# Tuning a minibinder against an actinomycete metallopeptidase

The target was a metallopeptidase family protein from Actinomycetes, possibly a single domain of it, and the binder was a 77-residue helical miniprotein.

Target: MTNMPRRSHARRRDRHGRGFRGPVLPMSVPAWRTRADEFDDLLAWDLGTYRRHLGKKMERFDFAVMDVPGHDPAPWEEGIPLARFLPFERPARIHGRIIFYRMPILSALRREADPRLFIHDVVTSQLATALGCMPEDIDYL

Starting design: DETRRRLAEAEAIRERFREALRAGDSERQNAAIREMLRLAEAAGAPVPDEDFESLTPEEKHKYFRRIQFHLRFDLGQ

In silico complex, binder last:
């Protein structure tokens, strides 16, 4: 019964300057896509916070998000990775790419008491790996 | 502005909490957690309603980091 005003909507028609265009869209967003949108927002925010705290060190990396790993788990990997750092063979200004995997992270979140803190810890761990340091050396928490 | 002031206050509380952990000082750990809870509540951030005073120092550290994150996320735009 809690009614947070939705920008929209609840107000989906308010955007129509030219008449009603109602449900030509999918009728509902799947639950995992809504969680994926929240994940993307939280991830972007946390990377932005790290940019403020770490400055130029963050400029060494290209950041990406993918739904799932492309392929190639190593034989010793116990499961699907949550994120990867892919160093470039010939780094210049950009040393490598850090990729976060939505579906594995969202799956792992189901076991977490605090999903937001979990995502932060994934980011911190992957940045530490890419920087060659320990998470506690960079964690702003 | 007010957001910057609250973030600076949160950082000061964070430093006091870390000192309390290093010192093994349970009373100072609890005091820093109460300060962070007050700050988070004043900023409108979600706060846990679990009791924290009987937690181990490691559990208190997790509890504190949880409040910190929610506060920073709610303040950061």
């Amino acid at each position: 019964m809690t009614n947070m005003p939705r920008r929209s909507h609840a107000r989906r028609r308010d955007r129509h300057g030219r008449g009603f265009r109602g449900p030509v869209l999918p009728m509902s967003v799947p639950a995992w896509r809504t969680r994926a949108d929240e994940f993307d927002d939280l991830l972007a925010w946390d990377l932005g916070t790290y940019r403020r705290h770490l400055g130029k060190k963050m400029e060494r990396f290209d950041f990406a998000v993918m739904d799932v790993p492309g392929h190639d788990p190593a034989p010793w990997e116990e499961g699907i990775p949550l994120a990867r750092f892919l160093p470039f063979e010939r780094p210049a200004r950009i040393h490598g790419r850090i990729i976060f995997y939505r579906m594995p992270i969202l799956s792992a979140l189901r076991r977490e008491a605090d999903p937001r803190l979990f995502i932060h810890d994934v980011v911190t761990s992957q940045l530490a790996t890419a920087l060659g340091c320990m998470p506690e050396d960079i964690d702003y928490l | 502005d007010e957001t910057r002031r609250r973030l600076a206050e949160a950082e000061a509380i964070r430093e006091r909490f870390r000192e309390a952990l290093r010192a093994g000082d349970s009373e100072r750990q609890n005091a820093a957690i109460r300060e962070m809870l007050r700050l988070a509540e004043a900023a409108g951030a979600p706060v846990p309603d679990e009791d924290f005073e009987s937690l181990t120092p490691e559990e208190k550290h997790k509890y504190f980091r949880r409040i910190q994150f929610h506060l920073r996320f709610d303040l950061g735009q």

All structures and binding effects described here were computed, not measured in experiments.

The starting design lay against the target mainly through helix 3. Its Phe69 and Phe73 covered a patch around target Leu42, Trp45 and Arg116, with Arg72 and Gln68 packed alongside. Binder Arg65 formed salt bridges with Asp121 and Asp139, while Arg66 and His70 engaged Asp114. From helix 1, Arg14 hydrogen-bonded to the backbone of the target's last residues, Tyr140 and Leu141.

Each variant was compared with the template, the best design up to that point. Mutated residues always belong to the binder, and their contact partners to the target.

## 1. Phe69→Trp/Arg72→Gln/Phe73→His

Both phenylalanines packed on Leu42, Trp45 and Arg116, with Phe69 also reaching His120 and Leu141. Arg72 lay against Trp45 and Tyr140. The predicted effect on binding was strongly unfavorable. No reliable pose emerged. Enlarging one ring and making the other polar may have spoiled the fit, but the three mutations cannot be separated.

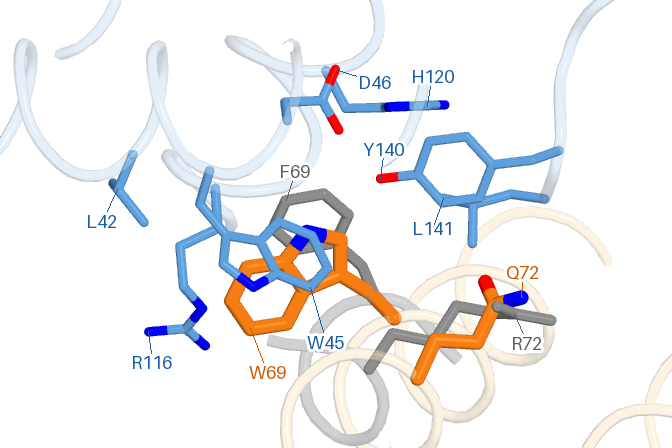
Phe69→Trp and Arg72→Gln near target Leu42, Trp45 and Tyr140, with old side chains gray, new ones orange and target residues blue. These views use one predicted model apiece and draw its polar contacts as dashes; only those that persist from model to model count as bonds in the text.

## 2. Arg65→Gly

Arg65 bridged Asp121 and Asp139 and packed on Leu141. In the predictions, this variant fell far below the template and could not be placed with confidence. Glycine offers the aspartates no charge and tends to loosen a helix, and either could have contributed.

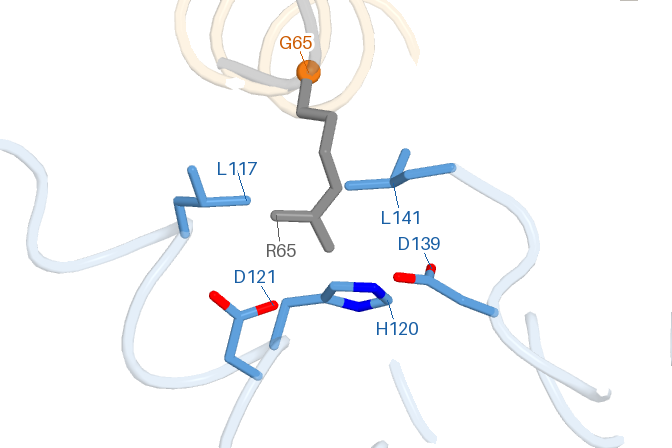
Arg65→Gly, overlaid on the earlier pose, with target Asp121, Asp139 and Leu141.

## 3. Arg72→Leu

Arg72 rested on Trp45 and Tyr140. The mutation likely left complex formation about the same, and the template stayed. Leucine kept only the Tyr140 contact, suggesting that nonpolar packing could substitute here and the charge was dispensable.

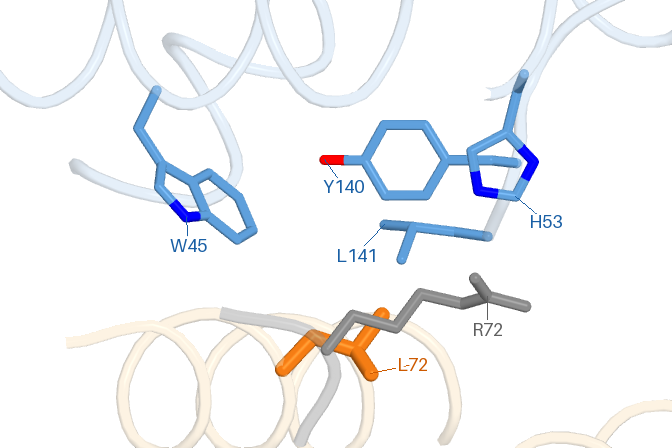
Arg72→Leu beside target Trp45 and Tyr140.

## 4. Lys62→Asp/Arg72→Phe

Lys62, in helix 3, only grazed Leu117, while Arg72 packed on Trp45 and Tyr140. Predicted binding was much poorer, with no dependable pose. Either the charge reversal or the rigid ring could have been responsible.

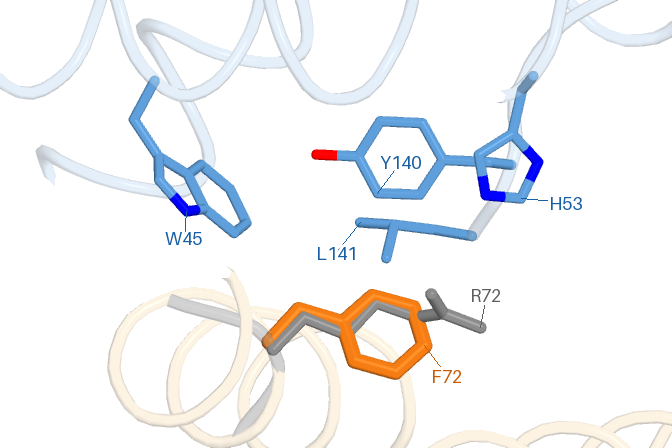
Arg72→Phe, overlaid on the earlier pose, near target Trp45 and Tyr140.

## 5. Arg66→Asn/Arg72→Lys/Gly76→Asn

Arg66 paired with Asp114, Arg72 lay on Trp45 and Tyr140, and Gly76, at the end of helix 3, brushed Trp45. The computed result was far behind the template, and the placement was uncertain. Asparagine cannot replace a salt bridge, one possible cause among the three mutations.

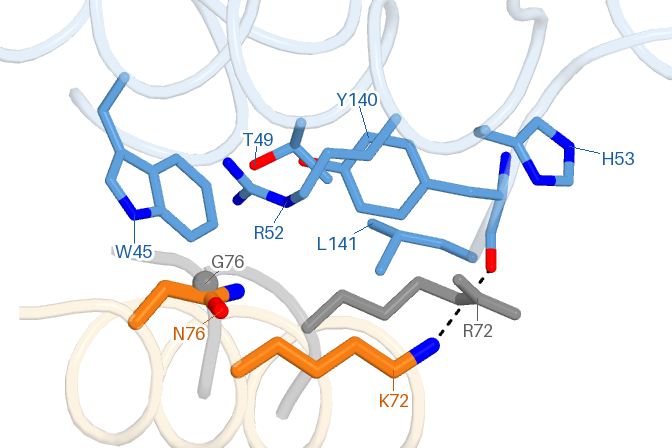
Arg72→Lys and Gly76→Asn near target Trp45, Arg52 and Tyr140.

## 6. Phe73→Ile

Phe73 covered Leu42, Trp45 and Arg116. This mutation likely disfavored complex formation severely, leaving no convincing pose. Isoleucine is also hydrophobic, so the patch seemed to need the reach and flat face of a ring.

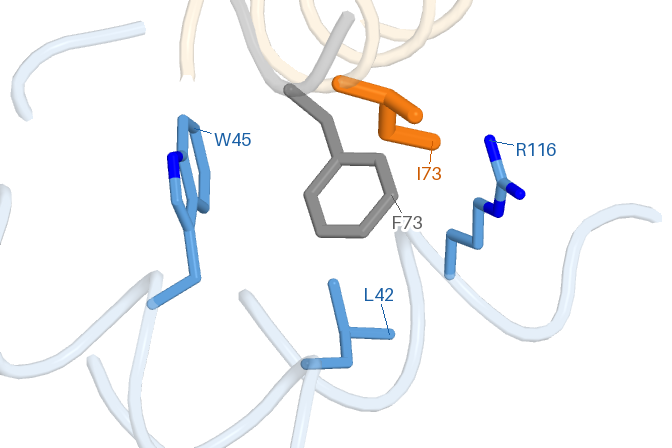
Phe73→Ile, overlaid on the earlier pose, with target Leu42, Trp45 and Arg116.

## 7. Gln68→Asn

Gln68 packed on Leu141. The predicted effect was favorable, and this variant became the template. Asn68 kept that contact, while Phe69 traded Leu42 for Leu117 and His70 stopped packing on Arg116. The shorter side chain may have let the helix settle differently.

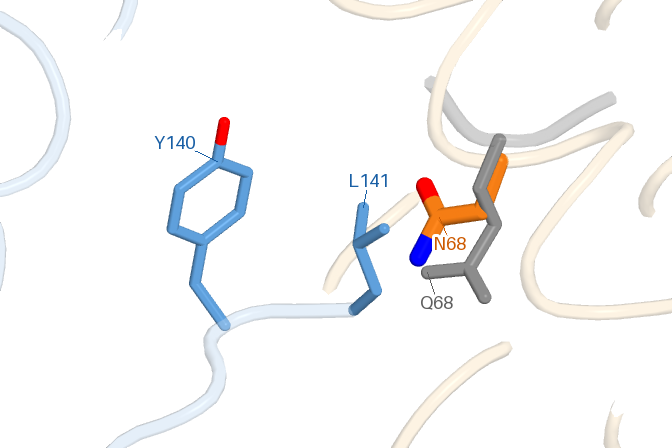
Gln68→Asn beside target Tyr140 and Leu141.

## 8. Arg66→Ser/Phe73→Tyr/Gly76→Thr

In the new template, Arg66 only skimmed Asp114 and Leu117. Phe73 still covered Leu42, Trp45 and Arg116, and Gly76 lay just within reach of Trp45. The variant was predicted to underperform badly. With no trustworthy pose, contacts could not identify the cause.

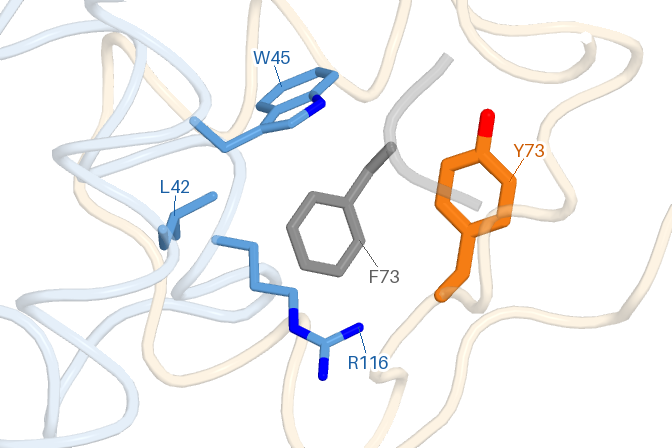
Phe73→Tyr, overlaid on the earlier pose, with target Leu42, Trp45 and Arg116.

## 9. Arg14→Gln/Phe73→Ile

Arg14 hydrogen-bonded to the backbone of Asp139, Tyr140 and Leu141, while Phe73 sat on Leu42, Trp45 and Arg116. The pair likely made complex formation much less favorable. The binder moved, putting Ile73 on Ala44 and Leu47 and leaving Gln14 faintly touching Asp37. Since Phe73→Ile had been damaging alone, this said little about position 14.

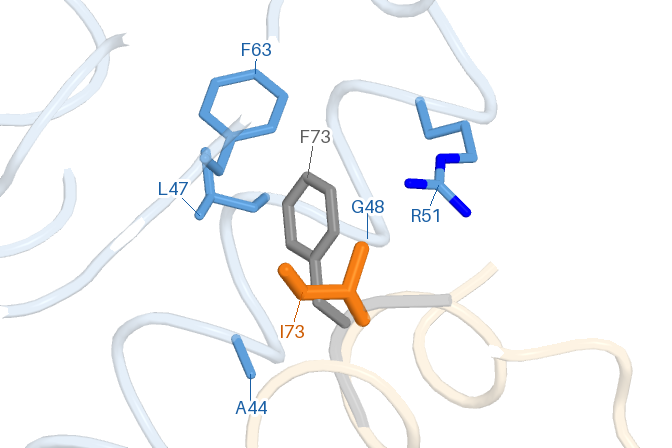
Phe73→Ile near target Ala44 and Leu47, with the old binder overlaid on the new pose.

## 10. Phe73→Tyr/Gly76→Thr

Phe73 packed on Leu42, Trp45 and Arg116, and Gly76 hardly met Trp45. Predicted binding improved, and both mutations joined Asn68 in the template. Tyr73 stayed on Leu42 and Trp45 but lost Arg116, and Thr76 hydrogen-bonded to Trp45. Keeping a ring while adding a polar contact plausibly explained the gain.

Variant 8 differed only by Arg66→Ser, so that mutation accounted for its poor result, despite the arginine's light contacts.

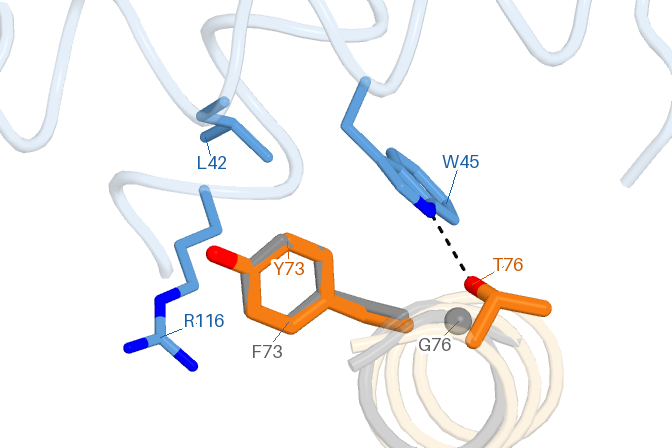
Phe73→Tyr and Gly76→Thr with target Leu42, Trp45 and Arg116.

## 11. Lys62→Asp

Lys62 had no persistent partner in this template. The variant was computed to trail far behind. The pose changed, and Asp62 found no stable partner either, so contacts did not explain the loss. An added negative charge may have been unwelcome on a helix facing several aspartates, which would also fit variant 4.

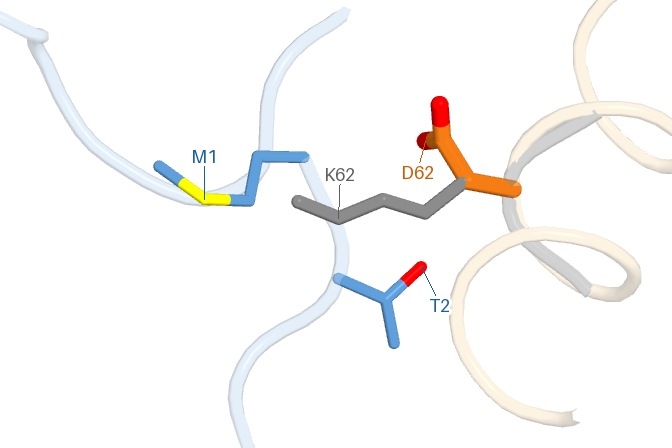
Lys62→Asp with target Met1 and Thr2, the old binder overlaid on the new pose.

## 12. Arg65→Lys/Thr76→Val/Gln77→Leu

Arg65 bridged Asp121 and Asp139, Thr76 hydrogen-bonded to Trp45, and the terminal Gln77 brushed that tryptophan. These mutations likely disfavored complex formation. Lys65 kept both salt bridges and added packing on Leu117, which Phe69 lost. Val76 only grazed Trp45, and Leu77 had no lasting contact. Losing the threonine hydroxyl was a plausible cause, though it was not isolated.

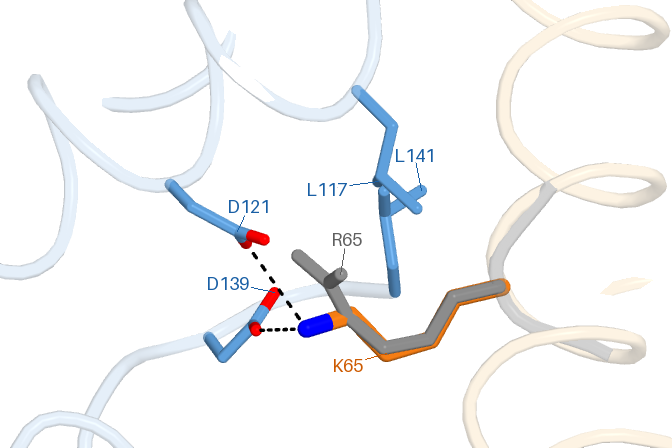
Arg65→Lys with target Asp121 and Asp139, the old binder overlaid on the new pose.

## 13. Asn68→Ala/His70→Asn

Asn68 packed on Leu141, and His70 hydrogen-bonded to Asp114. The prediction was unfavorable. Ala68 scarcely reached Leu141, and Asn70 bonded to Arg116 instead. Phe69 swung from Leu117 back to Leu42, while Arg65 picked up Leu117. The new contacts apparently did not repay those lost.

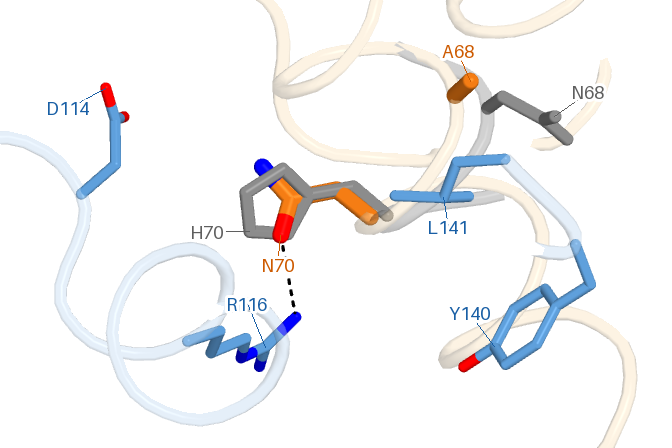
Asn68→Ala and His70→Asn near target Asp114, Arg116 and Leu141.

## 14. Arg18→Phe/Arg72→Ile/Tyr73→Ala

Arg18, in helix 1, grazed Glu136. Arg72 packed on Trp45 and Tyr140, and Tyr73 on Leu42 and Trp45. The variant stood far below the template in predicted binding and had no well-defined pose. Removing the ring at 73 was a likely contributor, given variant 6.

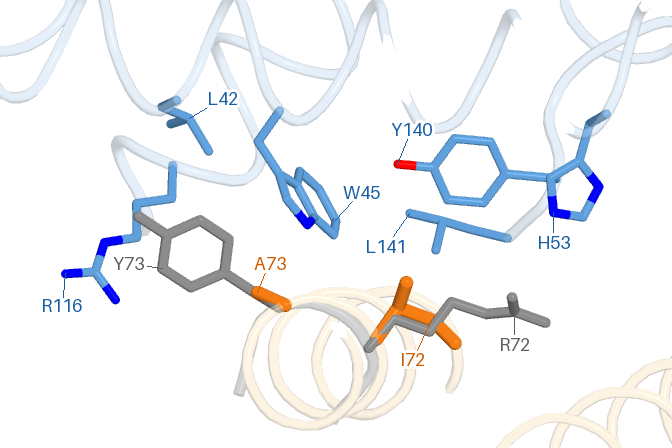
Arg72→Ile and Tyr73→Ala, overlaid on the earlier pose, near target Leu42, Trp45 and Tyr140.

## 15. Glu11→Ala/Arg14→Glu

In helix 1, Glu11 lightly touched Tyr140, while Arg14 held the backbone from Asp139 to Leu141. The pair likely worked heavily against complex formation, and no reliable pose remained. Glutamate cannot donate arginine's hydrogen bonds and might be repelled by this acidic tail, although Glu11→Ala may have contributed too.

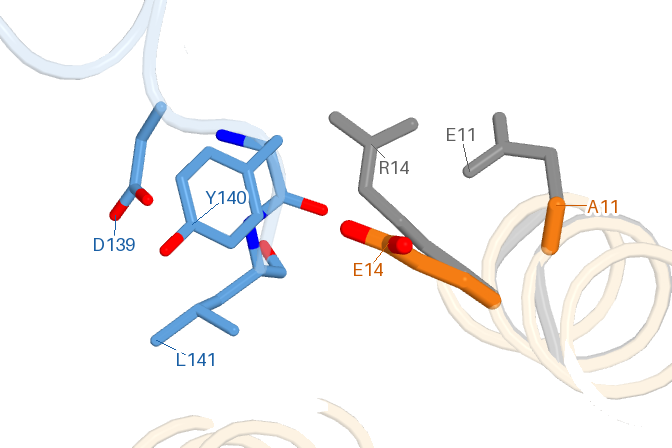
Glu11→Ala and Arg14→Glu, overlaid on the earlier pose, with target Asp139, Tyr140 and Leu141.

## 16. Phe69→Thr/His70→Gln

Phe69 packed on Trp45, Arg116, Leu117, His120 and Leu141, and His70 bonded to Asp114. The computed effect was strongly unfavorable. Thr69 retained only Arg116 and Leu141, Gln70 bonded to Arg116, and Arg65 gained Leu117. Threonine may have been too short to replace the lost packing with other interactions, though the change at 70 clouded that reading.

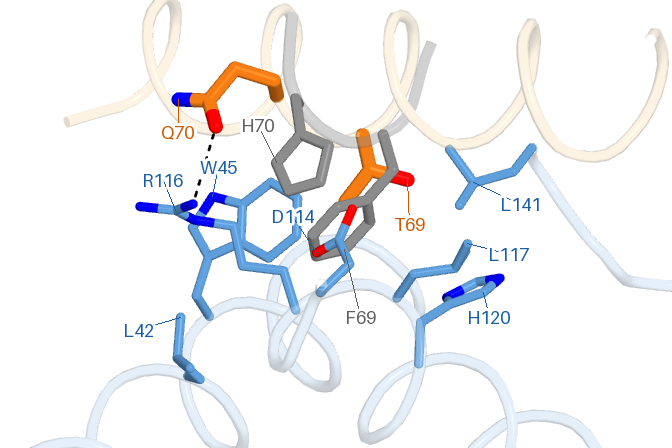
Phe69→Thr and His70→Gln among target Trp45, Asp114, Arg116 and Leu141.

## 17. Arg72→Ile

Arg72 still lay on Trp45 and Tyr140. The variant was predicted to underperform the template. Isoleucine kept both partners, so the contacts offered no explanation. Its β-branch may have suited the helix less well than leucine's shape, although leucine was tried on an earlier template.

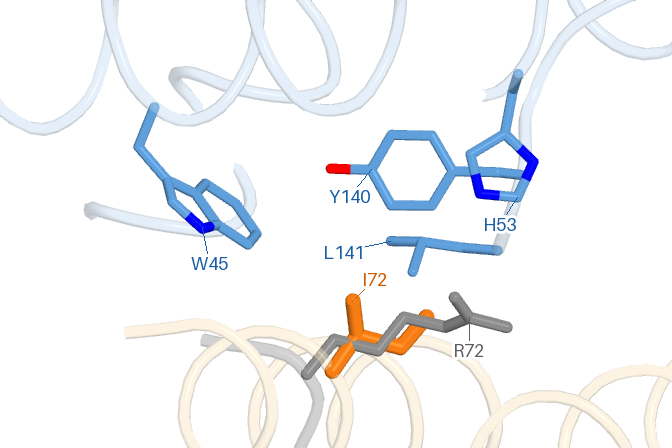
Arg72→Ile beside target Trp45 and Tyr140.

## 18. Asn68→Ala/Phe69→Gln/His70→Asn

Asn68 touched Leu141, Phe69 lay among Trp45, Arg116, Leu117, His120 and Leu141, and His70 bonded to Asp114. This set likely favored complex formation, and it became the template. Gln69 hydrogen-bonded to the backbone of Arg116 and Leu117 while packing on both and on Leu141. Ala68 and Asn70 made only glancing contacts, and Arg65 gained Leu117.

Variant 13 differed only in keeping Phe69, so glutamine made the difference in this background. It probably had the length to reach backbone groups that threonine missed and phenylalanine could not hydrogen-bond with.

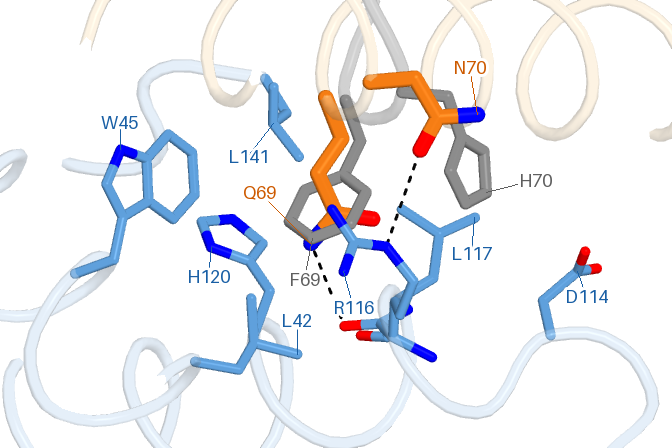
Phe69→Gln and His70→Asn near target Asp114, Arg116, Leu117 and Leu141.

## The final design

Variant 18 was the best overall, predicted to bind far better than the start and with a confidently modelled interface. Relative to the start, it carried Gln68→Ala/Phe69→Gln/His70→Asn/Phe73→Tyr/Gly76→Thr.

Final design: DETRRRLAEAEAIRERFREALRAGDSERQNAAIREMLRLAEAAGAPVPDEDFESLTPEEKHKYFRRIAQNLRYDLTQ

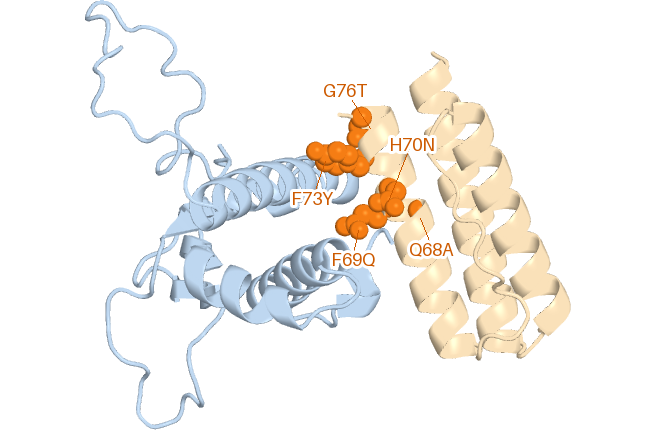
The final complex, with the target pale blue, the binder pale orange and side chains that differ from the start as orange spheres.

## What this target wants

The predictions favored positive side chains facing the target's acidic groups: binder Arg65 between Asp121 and Asp139, Arg66 at Asp114, and Arg14 on the backbone of the target's tail. At binder position 69 they favored glutamine bonded to the Arg116 and Leu117 backbone, at least alongside Ala68 and Asn70. Around target Trp45, they favored an aromatic ring at 73 that also covered Leu42, a hydrogen-bonding threonine at 76, and arginine at 72 reaching Tyr140, where leucine was tolerated.

The clearest changes to avoid were glycine at 65, serine at 66, aspartate at 62, and isoleucine at 72 or 73. Glutamate at 14, threonine at 69 and valine at 76 also looked unpromising, but were tried only with other mutations.